The target is glutaredoxin from Rhodobacter.

Target sequence: MRVELYRTRNCTEGQQVALWLWRAGVPHGDRDLSDPAVSADLRKRTRIGISPVVLVDGRAVWGTAREQIRRLRGLGIG

Starting nanobody, numbered sequentially along the chain: QVQLVESGGGLVQAGGSLRLSCAASGSTFNISHVGWYRQAPGKQREVVATSFTLGNTYYADSVKGRFTISRDNDKNTVDLQMNNLKPEDTADYYCRALFEYSPTRPAFYWGQGTQVTVSS

Here is the predicted structure of the unmutated complex.
Amino acid sequence: MRVELYRTRNCTEGQQVALWLWRAGVPHGDRDLSDPAVSADLRKRTRIGISPVVLVDGRAVWGTAREQIRRLRGLGIG
Amino acid sequence: QVQLVESGGGLVQAGGSLRLSCAASGSTFNISHVGWYRQAPGKQREVVATSFTLGNTYYADSVKGRFTISRDNDKNTVDLQMNNLKPEDTADYYCRALFEYSPTRPAFYWGQGTQVTVSS
Repeated sequence: MRVELYRTRNCTEGQQVALWLWRAGVPHGDRDLSDPAVSADLRKRTRIGISPVVLVDGRAVWGTAREQIRRLRGLGIG
Repeated sequence: QVQLVESGGGLVQAGGSLRLSCAASGSTFNISHVGWYRQAPGKQREVVATSFTLGNTYYADSVKGRFTISRDNDKNTVDLQMNNLKPEDTADYYCRALFEYSPTRPAFYWGQGTQVTVSS
């Protein structure tokens, strides 16, 4: 599975997801939503523009860090 | 092929300091995330400190205020400054990095480890 994290640097929820992916040994991209080009691309693909968002093979996972981690585990990630 | 090589470990008295360094070599991509894990005898490997690609850092509660992670993108190195060392910090310390390949997916790499022993 291809995992891509979209977040801003100062997002507490985004850092919790990043740390979980790091601890779980999940290879992932980590994209900066404060970059307008990154934000525009995410909005085009998903209509989501808030931090954090994880894409799993292009499928968006959002919500609180706890909710996202639960859903990622349900997909067999982590 | 990416290689990570740790250095700077050794024997130190409690209250002392050490600086660990991790150098990346081989096929070159920018390091995305990089950090330090440790494993004490009989324990599971744990995260010590992480420098995330967006510039934020994480420290385990047991090392906050005593350890500092820093990266040098010009040298492709990441360092861990360890101050006020305690016997509980005794462990094998491992560098870990997440690399992004073009055009491939990101992959994790581990160093071979460097031993830190803190005597009372």

All structures and binding outcomes here are computed predictions, not laboratory measurements.

## Design 1: L54A and F108I

Leu54 in CDR2 rests against the target's Arg7, Arg9 and Asp32, while Phe108 in CDR3 covers its Trp22, Gly25, Val26 and Pro27. This variant's predicted binding is weaker than that of the incumbent, the starting nanobody. Ala54 keeps only Arg9, and Ile108 only Gly25 and Pro27. Lost packing probably costs something, though neither change is isolated.

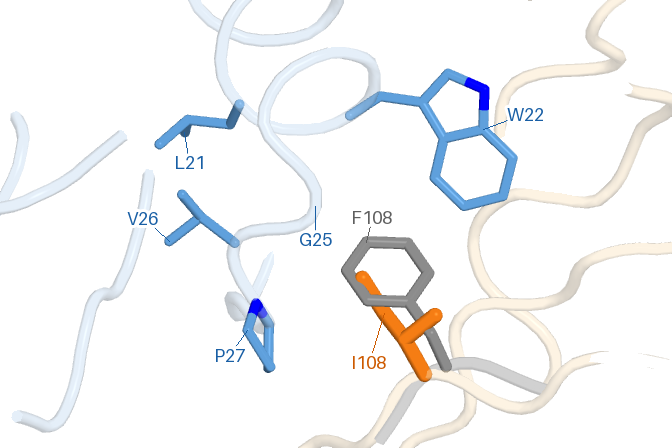
F108I beside the target's Trp22, Gly25 and Pro27, with the old side chain gray, the new one orange and target residues blue. In every panel, a dashed line is a polar contact in that particular model; some don't hold up in repeat predictions, and the text doesn't count them.

## Design 2: F52Y

Phe52 in CDR2 lies on the target's helical Ala18 and Leu19. With tyrosine, the binder is predicted to underperform the incumbent badly. Tyr52 keeps only Ala18, and neighboring Thr53 leaves the target's Asp30. There may be little room for anything larger than phenylalanine.

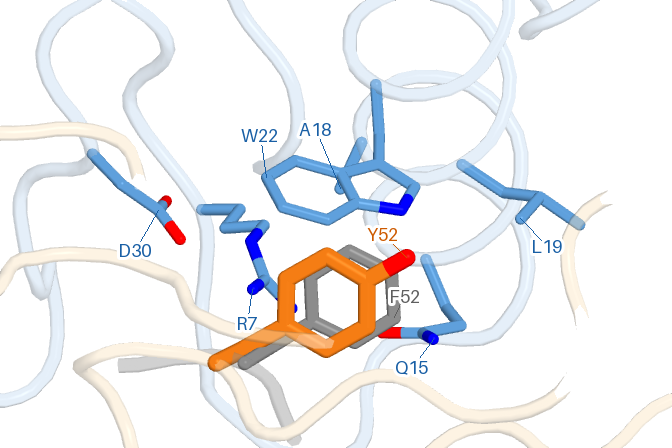
F52Y near the target's Ala18 and Leu19.

## Design 3: G35P and N56I

Gly35 in CDR1 grazes the target's Trp22, and Asn56 in CDR2 hydrogen-bonds to its Arg7 and Gln15. Carrying both changes, the binder is expected to bind far worse than the incumbent. No reliable pose emerges. Proline could distort the strand, and isoleucine cannot make those side-chain hydrogen bonds, so either may be responsible.

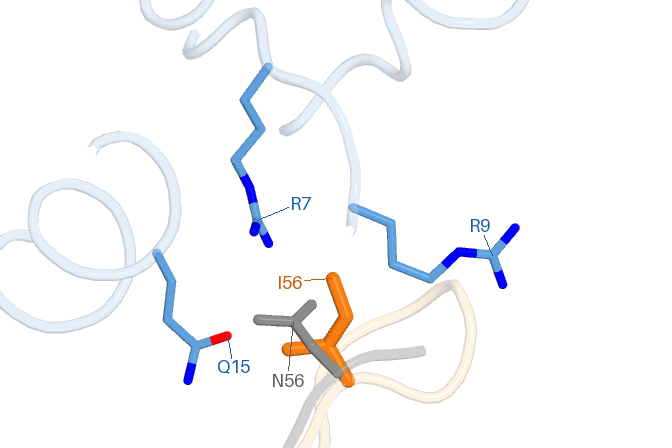
N56I laid onto the earlier pose, by the target's Arg7, Arg9 and Gln15.

## Design 4: L98W

Leu98 in CDR3 sits against the target's His28. Tryptophan makes predicted binding much worse. It reaches Trp22 as well as His28, but the binder's Pro106 leaves His28 and its His33 loses a hydrogen bond to the target's Asp30. The double ring seems to unsettle its neighbors.

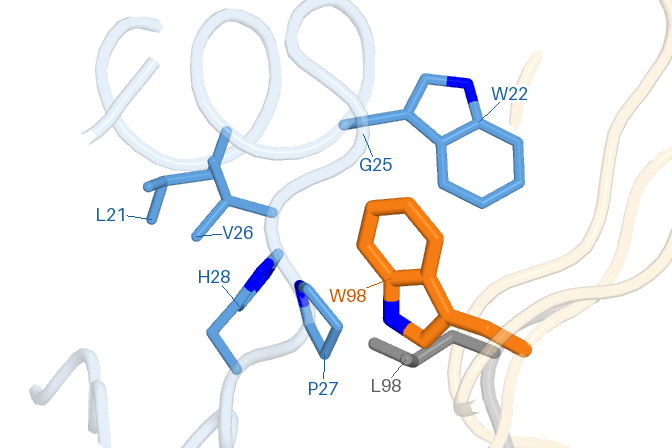
L98W beside the target's Trp22 and His28.

## Design 5: F52T

Threonine replaces the binder's ring on the target's Ala18 and Leu19. Modelled binding is on par with the incumbent's. Thr52 hydrogen-bonds to the target's Arg7 instead, and the binder's Asn56 bonds to the target's Arg9 backbone, perhaps offsetting the lost packing and hydrogen bonds lost by the binder's His33.

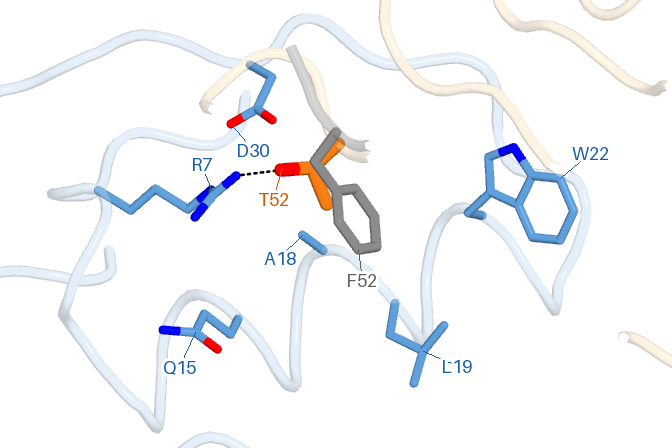
F52T among the target's Arg7, Ala18 and Leu19.

## Design 6: T57N and R96W

Thr57 in CDR2 bonds through its backbone to the target's Gln15, and Arg96 in CDR3 both contacts the target's Trp22 and hydrogen-bonds to its backbone. The variant is predicted to underperform the incumbent. Asn57 makes no lasting contact, Trp96 keeps only the packing, and framework Tyr37 loses its hold on Trp22. Disruption around Trp22 is a plausible cause, but the changes are not separated.

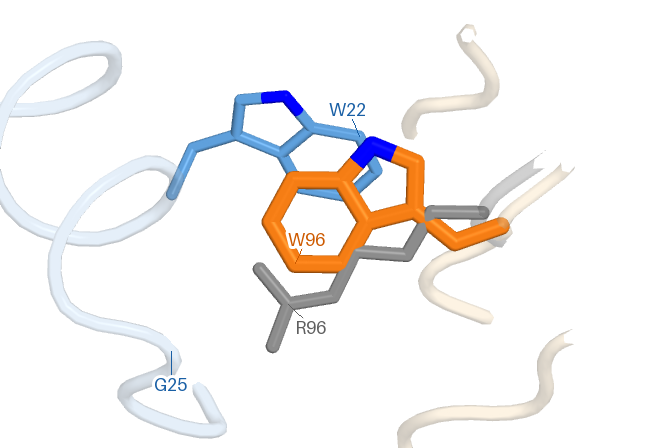
R96W beside the target's Trp22 and Gly25.

## Design 7: L54V

The binder's Leu54 touches the target's Arg7, Arg9 and Asp32. Carrying valine, the binder is expected to bind like the incumbent. Val54 keeps these partners and adds Asp30 and Arg31, while the binder's Asn56 loses side-chain hydrogen bonds. The gains and losses may cancel.

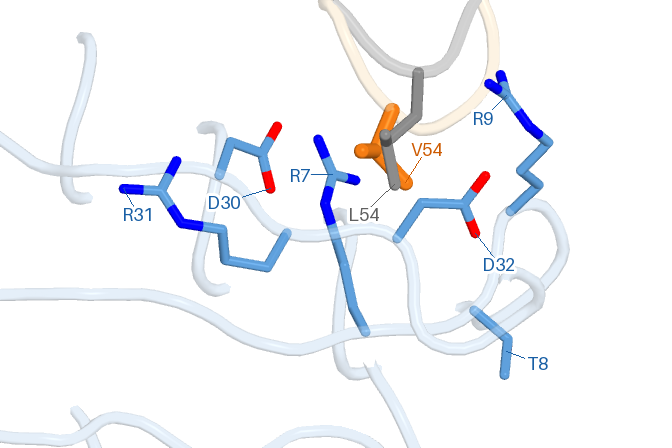
L54V near the target's Arg7, Arg9 and Asp32.

## Design 8: F108N

The binder's Phe108 spans the target's Trp22 and the Gly25 to Pro27 loop. Asparagine makes predicted binding worse. It offers only a hydrogen bond to the Gly25 backbone, apparently a poor exchange for a broad ring on a largely nonpolar patch.

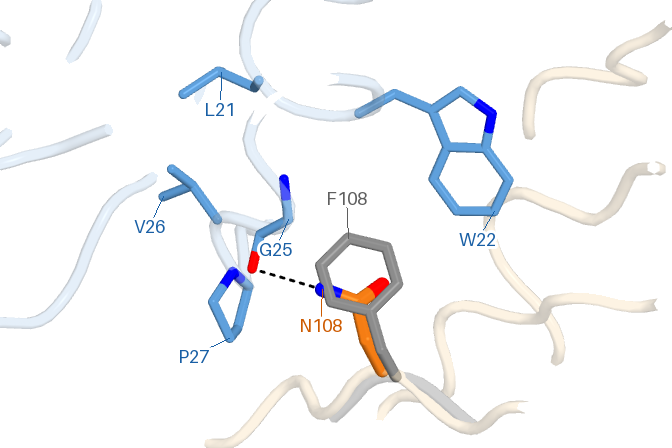
F108N by the target's Trp22, Gly25, Val26 and Pro27.

## Design 9: E100L

Glu100 in CDR3 only brushes the target's His28, Gly29 and Asp30. The leucine variant's computed binding is weaker than the incumbent's. Leu100 finds no stable partner. The contacts do not explain the drop, though losing a negative charge near an arginine-rich target could matter.

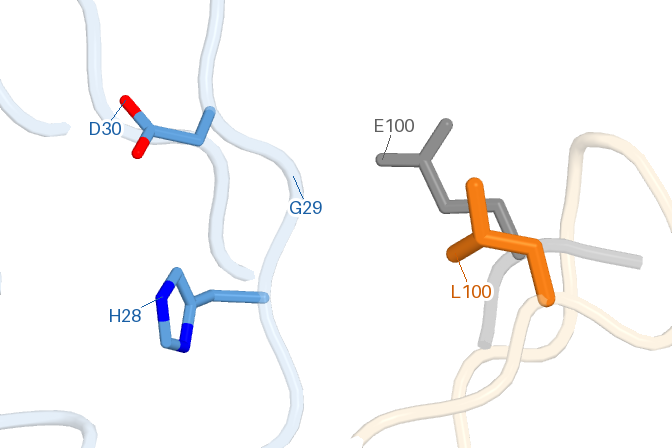
E100L near the target's His28, Gly29 and Asp30.

## Design 10: Y58K

Tyr58 in CDR2 leans on the target's Leu19 and hydrogen-bonds to its Arg23. With lysine, the binder is predicted to perform like the incumbent. Lysine's hydrocarbon stem can still cover Leu19, and the Arg23 bond appears dispensable.

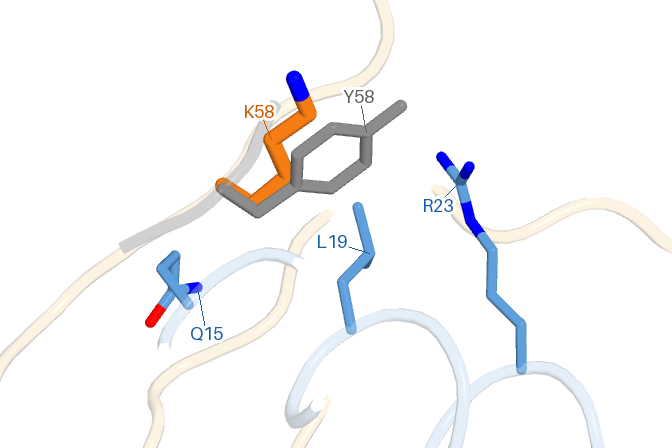
Y58K beside the target's Leu19 and Arg23.

## Design 11: G35I and P106V

The binder's Gly35 skims the target's Trp22, and Pro106 in CDR3 contacts its His28. Carrying both changes, the binder is expected to bind far worse. Its placement becomes uncertain. Position 35 may lack room for a side chain, which would also fit design 3, but losing proline's rigidity could contribute.

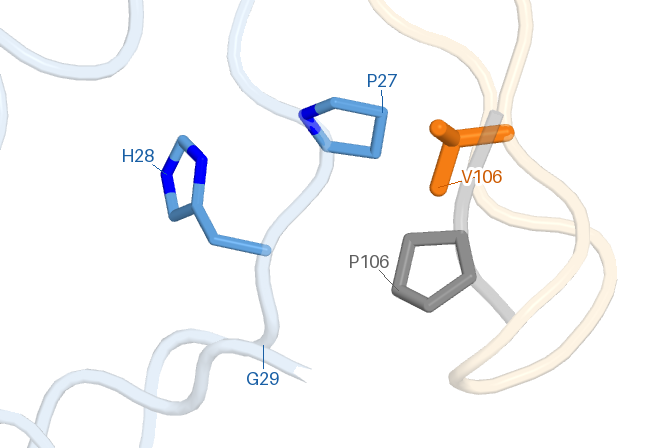
P106V near the target's Pro27, His28 and Gly29.

## Design 12: V34M

Val34 in CDR1 has only marginal contact with the target's Trp22. Methionine makes predicted binding better, and this design becomes the incumbent. Met34 is just as marginal, but the binder's Thr104 now meets the target's Arg2. Any benefit is probably indirect, perhaps through packing inside the nanobody.

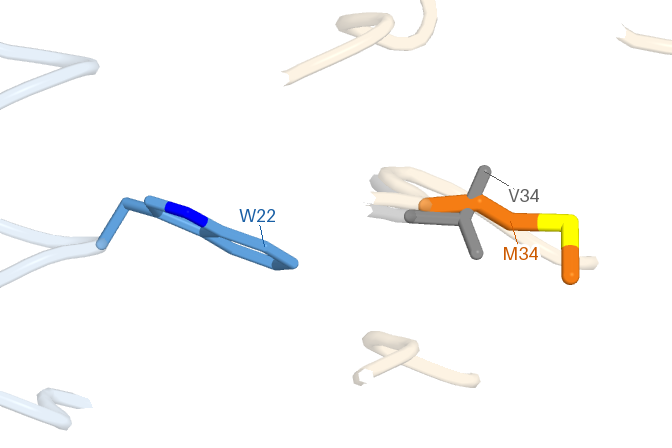
V34M with the target's Trp22.

## Design 13: N30R and T53S

Asn30 in CDR1 has no persistent target contact, and Thr53 in CDR2 touches the target's Asp30. Modelled binding is stronger than the incumbent's, so both changes join V34M. Ser53 still touches Asp30, the binder's His33 loses its bond to it, and the new Arg30 sits near the target's like-charged Arg31. These contacts do not explain the gain, and neither change can be credited alone.

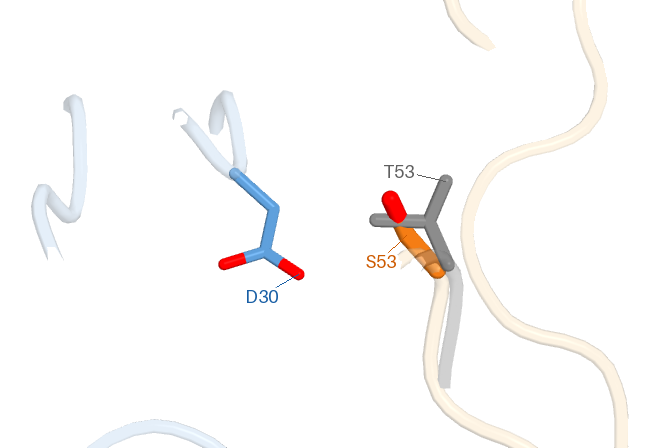
T53S beside the target's Asp30.

## Design 14: G55L and L98D

Gly55 in CDR2 grazes the target's Arg9, and the binder's Leu98 contacts the target's His28. The variant is predicted to fall far below the incumbent. Leu55 holds nothing steadily, and Asp98 trades His28 for Trp22, while the binder's Pro106 and Phe108 lose packing. Burying a charge may be costly, as may replacing a flexible loop glycine.

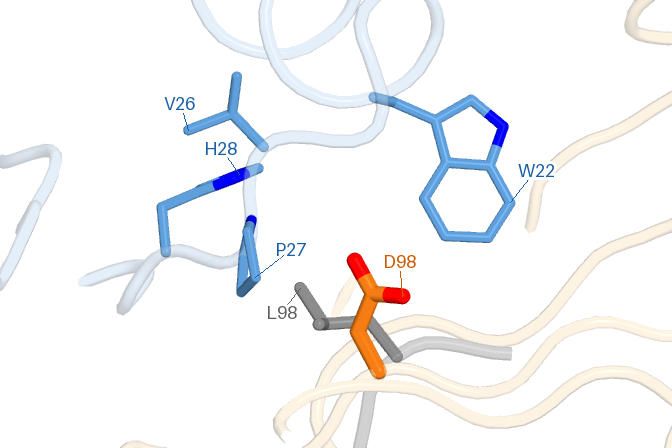
L98D by the target's Trp22, Pro27 and His28.

## Design 15: P103A

In the incumbent, Pro103 in CDR3 makes a backbone hydrogen bond to the target's Arg31. Carrying alanine, the binder is expected to bind about as well. That bond disappears, but so does the close approach of the binder's Arg30 to Arg31, which may compensate.

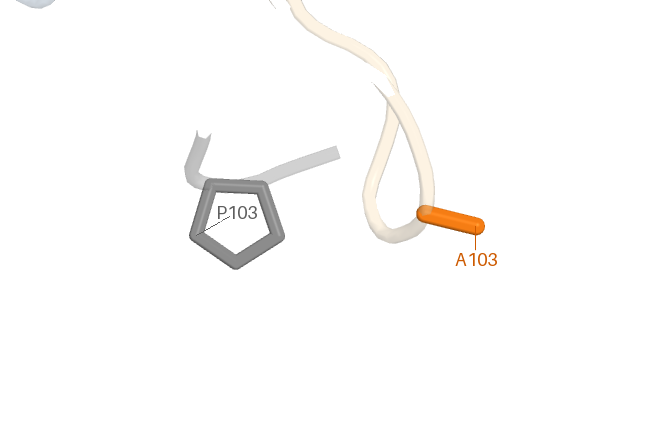
P103A, with the old binder laid onto the new pose and no target residue close enough to draw.

## Design 16: F52W and L98N

The binder's Phe52 covers the target's Ala18 and Leu19, and its Leu98 meets the target's His28. Together the changes make predicted binding much worse. Trp52 adds contact with Trp22 and Asn98 moves from His28 to Trp22, while the binder's His33 and Tyr37 lose hydrogen bonds. Crowding at 52 would fit design 2, but Asn98 may share the blame.

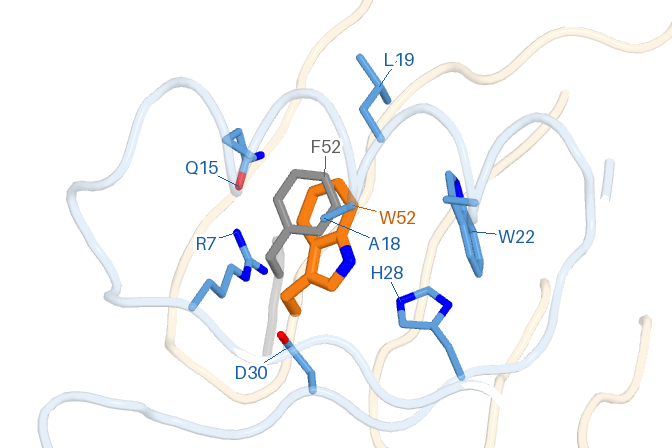
F52W among the target's Ala18, Leu19 and Trp22.

## Design 17: T28S

Thr28 in CDR1 has no regular contact with the target. The serine variant's computed binding matches the incumbent's. Ser28 also stays clear, so the missing methyl group probably matters little.

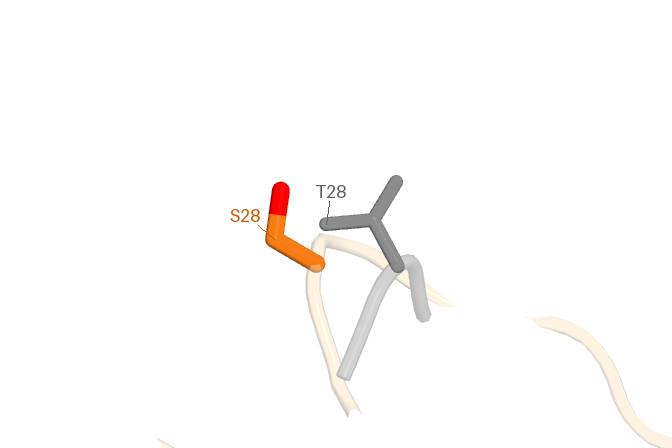
T28S, with no target residue close enough to draw.

## Design 18: L98Y

Tyrosine replaces the binder's leucine against the target's His28. The binder is predicted to perform like the incumbent. Tyr98 contacts Trp22, Pro27 and His28 and hydrogen-bonds to the His28 backbone, while framework Val47 leaves Trp22. A single ring seems to fit better than tryptophan did in the earlier background, without a net gain.

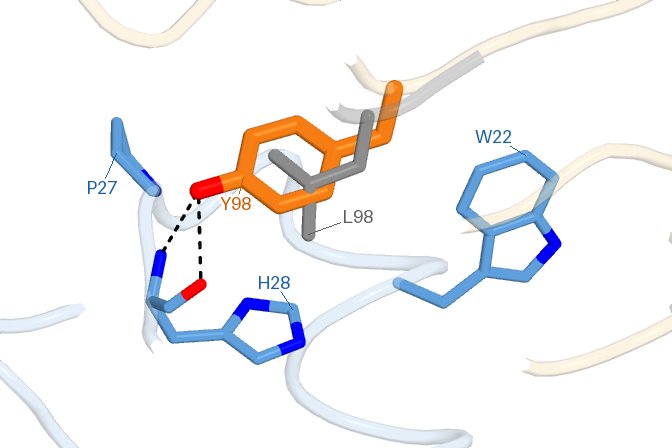
L98Y against the target's Trp22, Pro27 and His28.

## Design 19: N56D

The binder's Asn56 hydrogen-bonds to the target's Arg7 and Gln15. Carrying aspartate, the binder is expected to bind better, and the change is kept. Asp56 forms a salt bridge with Arg7, rests against Arg9 and retains the Gln15 bond, while the binder's Ser53 now hydrogen-bonds to the target's Asp30. Adding negative charge beside arginines with almost no change in shape is the likely reason.

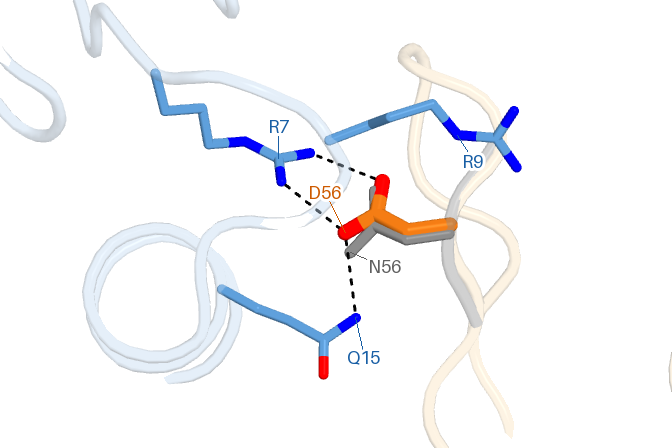
N56D with the target's Arg7, Arg9 and Gln15.

## What the predictions favor

The best design carries N30R, V34M, T53S and N56D. It is predicted to bind far better than the start, with a confidently modelled interface.

Final sequence: QVQLVESGGGLVQAGGSLRLSCAASGSTFRISHMGWYRQAPGKQREVVATSFSLGDTYYADSVKGRFTISRDNDKNTVDLQMNNLKPEDTADYYCRALFEYSPTRPAFYWGQGTQVTVSS

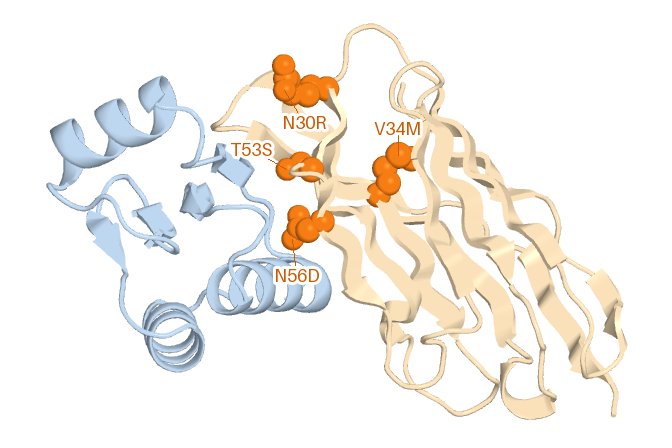
The final complex, with the target pale blue, the binder pale orange and side chains that differ from the start as orange spheres.

The interface centers on the target's Trp22, enclosed by the binder's His33, Tyr37, Val47, Thr50, Arg96 and Phe108. The predictions favor preserving this mix of packing and hydrogen bonding, including the broad ring at 108. Against the target's His28, binder position 98 suits leucine or tyrosine. Near the target's Arg7, Arg9 and Gln15, the binder does best with aspartate at 56 and accepts leucine or valine at 54. Glu100, finally paired with the target's Arg31, is worth keeping, as are Met34 and the Arg30 and Ser53 pair, though their benefit is less understood.

The predictions argue against enlarging the binder's Phe52, although threonine is tolerated, and against tryptophan at 98. Replacing Gly35 or putting a small polar residue at 98 also looks risky, but that evidence comes only from paired changes.